Nanobody substitutions against an AlpA family transcriptional regulator

The target is an AlpA family transcriptional regulator from Acuticoccus, possibly a single domain of it: MERAVMDIDHNALRPITVQLKDAHKMIGIGRTSFYDLMKRPEFPRPVEIIPGRKSFVVSEIEQWVASRLAARGEAA

The starting nanobody, numbered sequentially along its chain, is: QVQLVETGGGLVQAGGSLRLSCAASGNIDSINVMGWFRQAPGKQRELVAAIFANGRLSYADSVKGRFTISRDNTKGSVYLQMNSLKPEDTAVYYCAALEIDGDADDTNYWGRGTQVTVSS

Computed backbone of the complex, before any changes:
Amino acid sequence: MERAVMDIDHNALRPITVQLKDAHKMIGIGRTSFYDLMKRPEFPRPVEIIPGRKSFVVSEIEQWVASRLAARGEAA
Amino acid sequence: QVQLVETGGGLVQAGGSLRLSCAASGNIDSINVMGWFRQAPGKQRELVAAIFANGRLSYADSVKGRFTISRDNTKGSVYLQMNSLKPEDTAVYYCAALEIDGDADDTNYWGRGTQVTVSS
């Protein structure tokens, strides 16, 4: 018998969401530039858990950043 | 303008270790994300590991637990420690960096790559 106990600690300290006011820090850009990113069609959309508080799903921002890093996947 | 140069590749027996280094020069303060990609002959280039502006790390499932990405914040150098290497890790490894411009096109920088060959 095997126990495939995957402890969830591989991301234990990782927040699930980040408030809009802080999300730009994940990417390392200013707030104005971040609002411009939010206009891009493939950029993740924020969610409102309660009225007036917009947040992003952290994994969606990470996936978007990884895709931008890979966007020119041609060998040099 | 940023230049990236990879070093540390080579030939190693399965089970061995290698440490790749990526030296970044130029306007490196503008870089938002850095990472490592690899490409085996006839295959698409794939992300191996990335380090984000807030220090978060991301790894391909195939290298989790074996590879570690790190960054020297004072120099902007990025490293990839590769342990428990397998023949399927054989590829050209590329360092990459992303400069994000909010209202304009982003800029990707790529190194020329370093060959890693893992013999069985």

All structures and effects described here come from computer prediction rather than measurement, and may not reflect real binding.

Where the binder's asparagine 32 is changed to serine, predicted affinity is roughly preserved. In CDR1, Asn32 hydrogen-bonds to the backbone of the target's Ile27 and Gly28. Serine keeps the bond to Ile27 and still rests against that residue, so the bond to Gly28 appears dispensable. The starting design remains the reference, the best design so far.

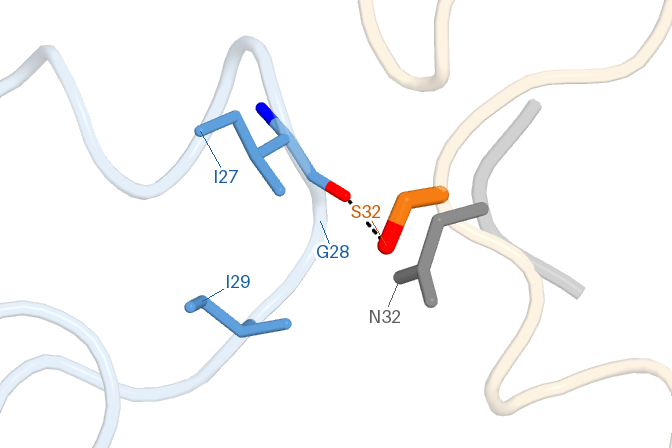
Asparagine 32 to serine beside the target's Ile27, Gly28 and Ile29, with the old side chain gray, the new one orange and target residues blue. Throughout, dashed lines are the polar contacts of just the one model drawn; the discussion ignores those that don't recur across predictions.

Consider phenylalanine 52 to leucine in CDR2, which tends to leave modelled binding alone. The phenylalanine lies against the target's Glu62 and Val65, whereas leucine touches Met26 instead. One hydrophobic contact may compensate for another, and the reference keeps Phe52.

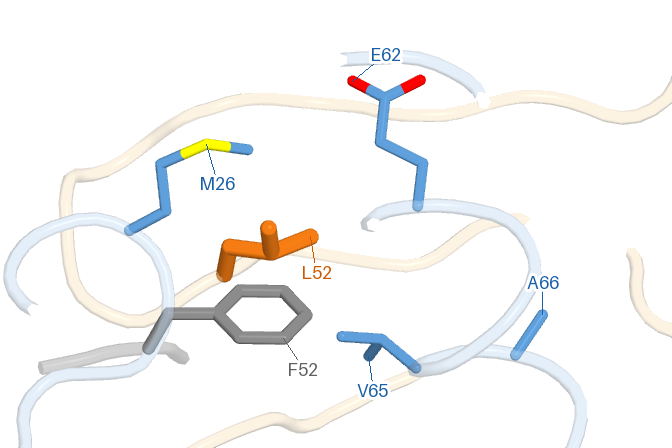
Phenylalanine 52 to leucine, with the target's Met26, Glu62, Val65 and Ala66.

Judged against the reference, the asparagine 108 to histidine candidate has a looser predicted hold on the target. In CDR3, Asn108 hydrogen-bonds to the backbone of the target's Arg68 and Leu69. Histidine leans on these residues but bonds only to Arg68. Its ring may be too bulky to sit comfortably so near the helix backbone, and it is not kept.

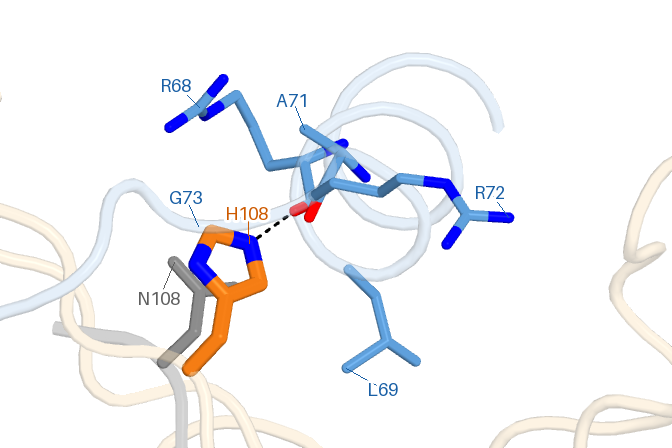
Asparagine 108 to histidine, with the target's Arg68, Leu69 and Arg72.

Changing asparagine 108 to leucine probably leaves the binder attached much less tightly, according to the prediction. Leucine's side chain cannot make the asparagine's hydrogen bonds to the target backbone. No reliable binding arrangement emerges for this candidate, so its contacts cannot be examined, and Asn108 stays.

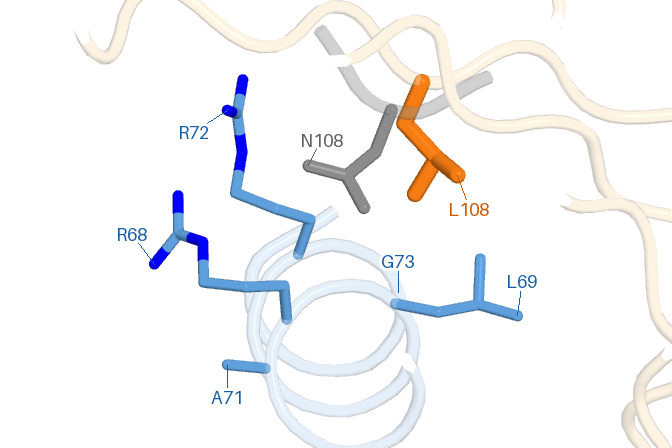
Asparagine 108 to leucine, with the target's Arg68, Leu69 and Arg72.

Upon substitution of glycine 35 to leucine in CDR1, the complex is predicted to form more readily. Glycine makes no consistent contact, while leucine reaches the target's Leu69, plausibly filling a gap with hydrophobic surface. CDR2 also gains contacts, with the binder's Asn54, Arg56 and Ser58 meeting the target's Lys25, Met26 and Glu62, respectively. Some others disappear, including a salt bridge from the binder's Asp106 to the target's Arg68. This candidate becomes the reference.

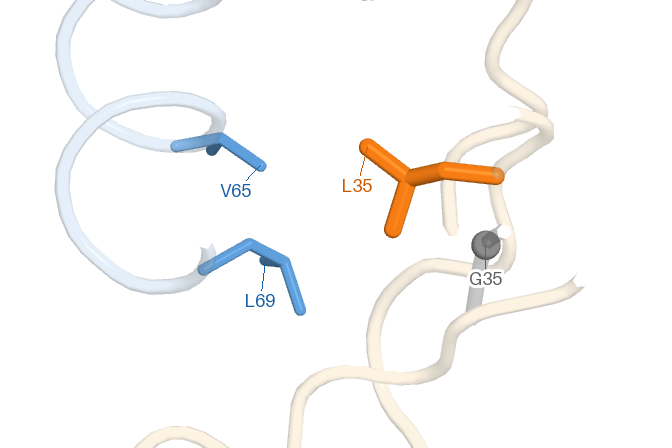
Glycine 35 to leucine, with the target's Val65 and Leu69.

The substitution of aspartate 101 to glutamate in CDR3 is expected to leave binding about as it is. Asp101 hydrogen-bonds to the target's Arg40 through its own backbone, and glutamate does the same. A main-chain bond would be largely indifferent to side-chain length, which fits the result. The reference is unchanged.

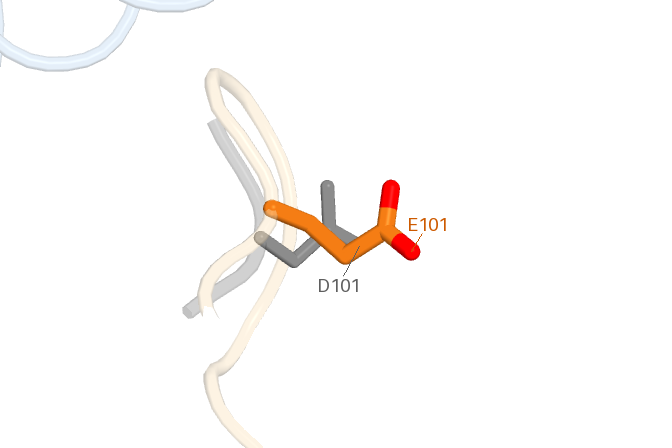
Aspartate 101 to glutamate, with no target residue near enough to be drawn.

Where aspartate 101 is changed to phenylalanine, computed affinity is again preserved. The backbone bond to the target's Arg40 gives way to a glancing contact, while the binder's Arg56 gains a hydrogen bond to the backbone of the target's Pro15. Since an aromatic ring serves about as well as either acid, this side chain seems to contribute little. Asp101 is retained.

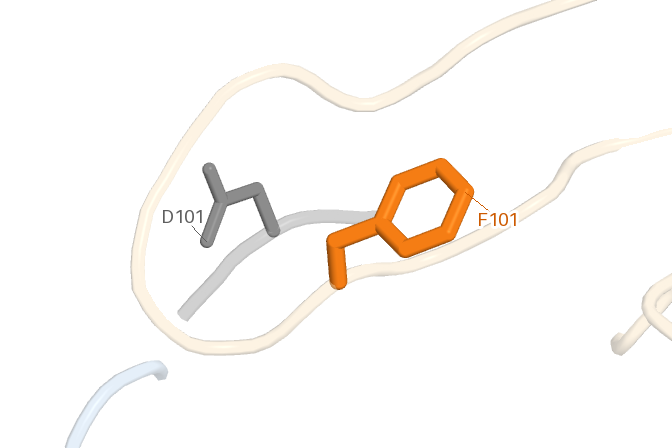
Aspartate 101 to phenylalanine, with no target residue near enough to be drawn.

Consider leucine 35 to asparagine, which tends to worsen predicted binding. Asparagine still touches the target's Leu69, but a polar amide is likely a poorer partner for that hydrophobic side chain. The CDR2 contacts that arrived with leucine are lost. The salt bridge from the binder's Asp106 to the target's Arg68 returns without rescuing the candidate, so Leu35 stays.

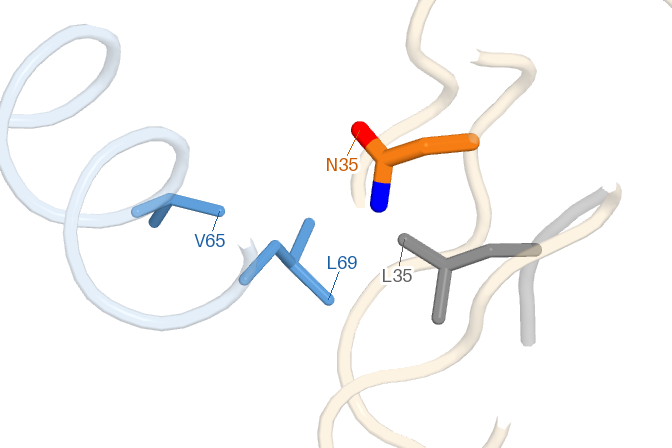
Leucine 35 to asparagine, with the target's Val65 and Leu69.

Against the reference, the asparagine 54 to leucine candidate has a far looser modelled hold. In CDR2, Asn54 sits against the target's Lys25 and Met26, and leucine keeps only Lys25. The neighbouring binder residue, Ala53, loses its main-chain hydrogen bond with the target's Met26 and its contact with Ile27. A hydrophobic residue may disturb the local loop shape, and the substitution is dropped.

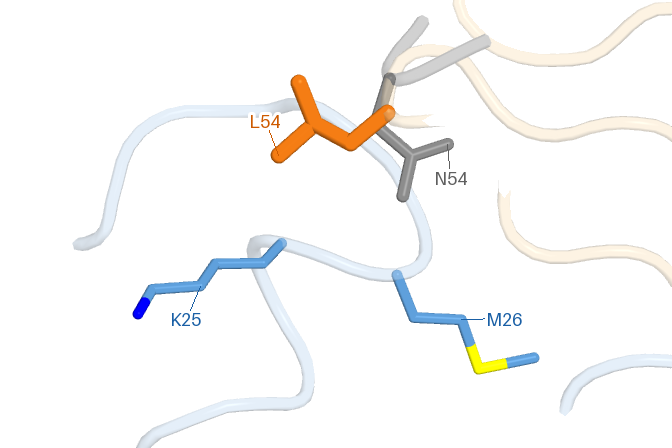
Asparagine 54 to leucine, with the target's Lys25 and Met26.

Changing leucine 35 to proline probably leaves the binder less tightly bound in the model. Proline also reaches the target's Leu69, but the binder's Leu98 parts from the target's Val65, and its Arg56 from Met26. The short, rigid ring may fill the space less well or strain the binder's strand. Merely touching Leu69 seems insufficient, and the reference keeps leucine.

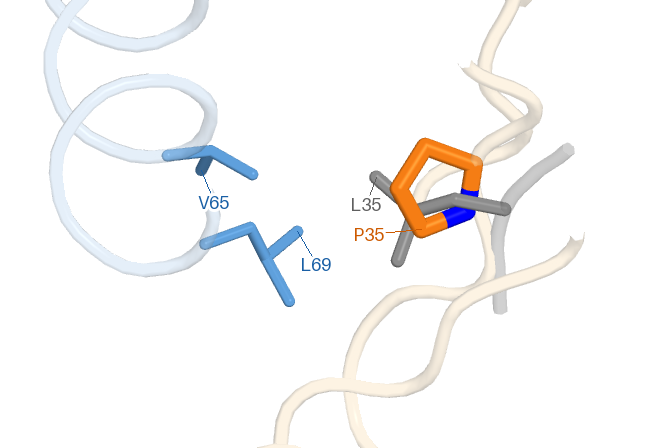
Leucine 35 to proline, with the target's Val65 and Leu69.

Upon substitution of asparagine 32 to glutamate, the complex is predicted to form much less readily. Glutamate lies against the target's Ile27 and Gly28 without hydrogen-bonding to their backbone, and the binder's Val33 loses contact with the target's Val65. Asparagine and serine can each donate a hydrogen bond to a backbone carbonyl, whereas a charged carboxylate cannot, which may explain the difference. Asn32 stays.

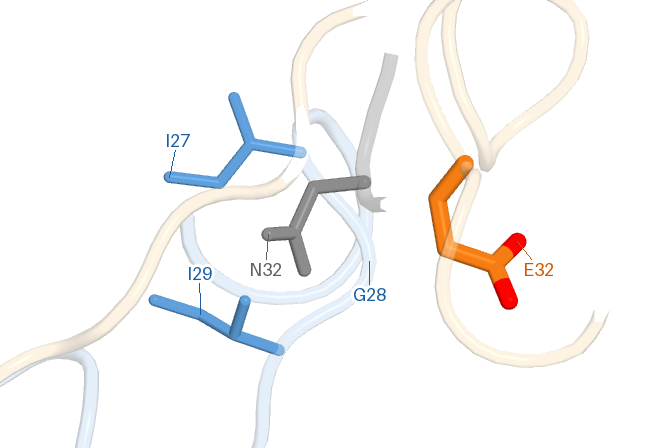
Asparagine 32 to glutamate, with the target's Ile27, Gly28 and Ile29.

The substitution of aspartate 106 to asparagine in CDR3 is expected to weaken binding. Asp106 forms a salt bridge with the target's Arg40, while the neutral amide only rests against Arg68. The backbone bond from the binder's Asp101 to Arg40 goes too. Because the side chains are so similar in size, the lost charge is the likely cause, and the aspartate is kept.

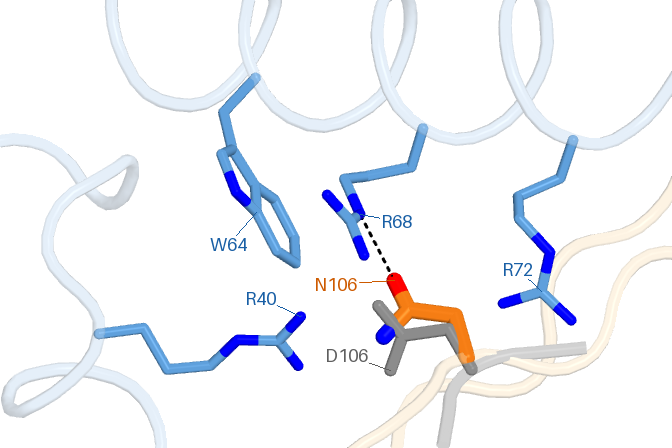
Aspartate 106 to asparagine, with the target's Arg40, Trp64, Arg68 and Arg72.

Where serine 58 is changed to isoleucine in CDR2, predicted affinity falls sharply. The serine hydrogen-bonds to the target's Glu62. Isoleucine touches that glutamate but offers its charge no polar partner, and the binder's Ala53 loses its main-chain bond with the target's Met26 and its contact with Ile27. The branched side chain may displace CDR2, and the reference keeps Ser58.

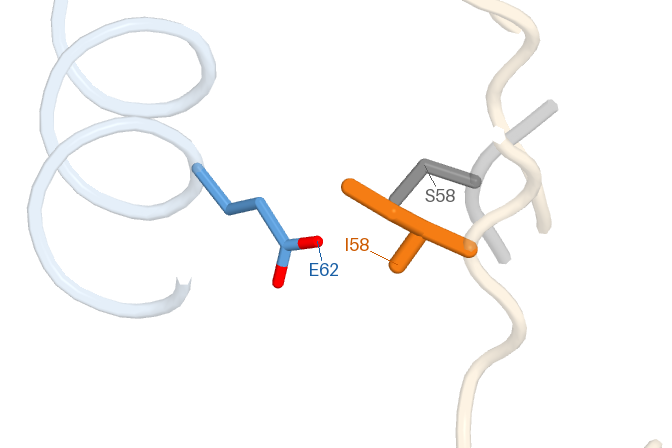
Serine 58 to isoleucine, with the target's Glu62.

Consider asparagine 54 to aspartate, which tends to improve computed binding. Aspartate touches the target's Lys25 and Met26 just as asparagine does, and the binder's Ala53 loses its contact with the target's Ile27, so the contacts do not explain the gain. A negative charge near Lys25 could help while preserving asparagine's small polar shape, although no salt bridge is seen. This candidate, carrying Leu35 and Asp54, becomes the reference.

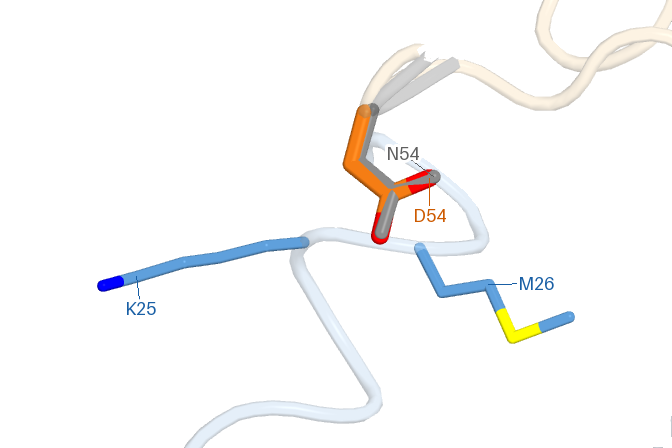
Asparagine 54 to aspartate, with the target's Lys25 and Met26.

Judged against this reference, the arginine 56 to tyrosine candidate has a predicted hold that is neither firmer nor looser. Either CDR2 side chain lies against the target's Met26 and Val58, and tyrosine adds a hydrogen bond to Glu62 without evident benefit. Covering this hydrophobic patch may matter more than charge does. Arg56 is retained.

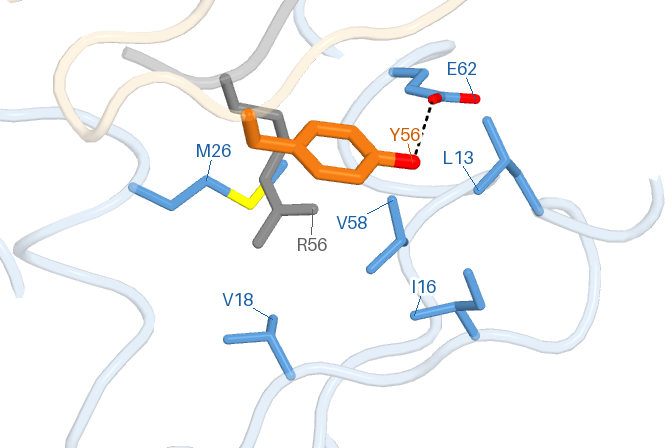
Arginine 56 to tyrosine, with the target's Met26, Val58 and Glu62.

Changing asparagine 108 to serine probably leaves the binder about as tightly bound in the model. Serine keeps the contact with the target's Leu69 but lacks the hydrogen bond to the Arg68 backbone. That bond therefore seems inessential, and the earlier losses with histidine and leucine more likely reflect bulk or poor fit. The reference is unchanged.

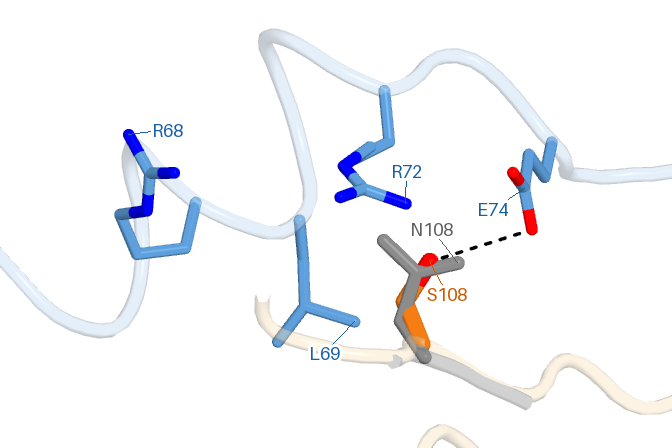
Asparagine 108 to serine, with the target's Arg68, Leu69 and Arg72.

The best design overall combines glycine 35 to leucine with asparagine 54 to aspartate. It is predicted to bind far better than the starting nanobody, with moderate confidence in the modelled interface. Its sequence is: QVQLVETGGGLVQAGGSLRLSCAASGNIDSINVMLWFRQAPGKQRELVAAIFADGRLSYADSVKGRFTISRDNTKGSVYLQMNSLKPEDTAVYYCAALEIDGDADDTNYWGRGTQVTVSS

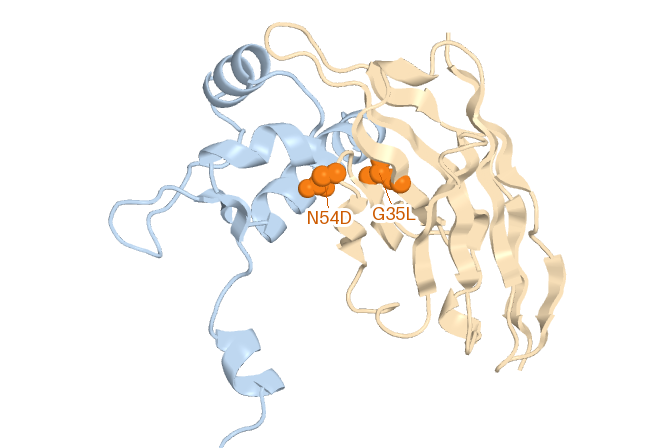
The whole final complex, with the target pale blue, the binder pale orange and the side chains that differ from the start as orange spheres.

The predictions favor a binder that covers the target's helical Val65 and Leu69 with hydrophobic side chains. Leucine at binder position 35 does this better than glycine, asparagine or proline, alongside Val33, Phe37, Leu98 and Trp110, which were not varied.

Around that core, they favor small polar residues and well-placed negative charges. Binder position 32 suits a hydrogen-bond donor, asparagine or serine, for the backbone of the target's Ile27. Position 54 does best with aspartate beside the target's Lys25 and Met26, position 58 with serine facing Glu62, and position 106 with aspartate paired to Arg40. Position 108 accepts asparagine or serine beside the target's Leu69. Binder positions 52, 56 and 101 tolerate the alternatives tried, without gain.

The substitutions to avoid, on these predictions, are hydrophobic residues at binder positions 54, 58 and 108, histidine at 108, glutamate at 32, and loss of the charge at 106.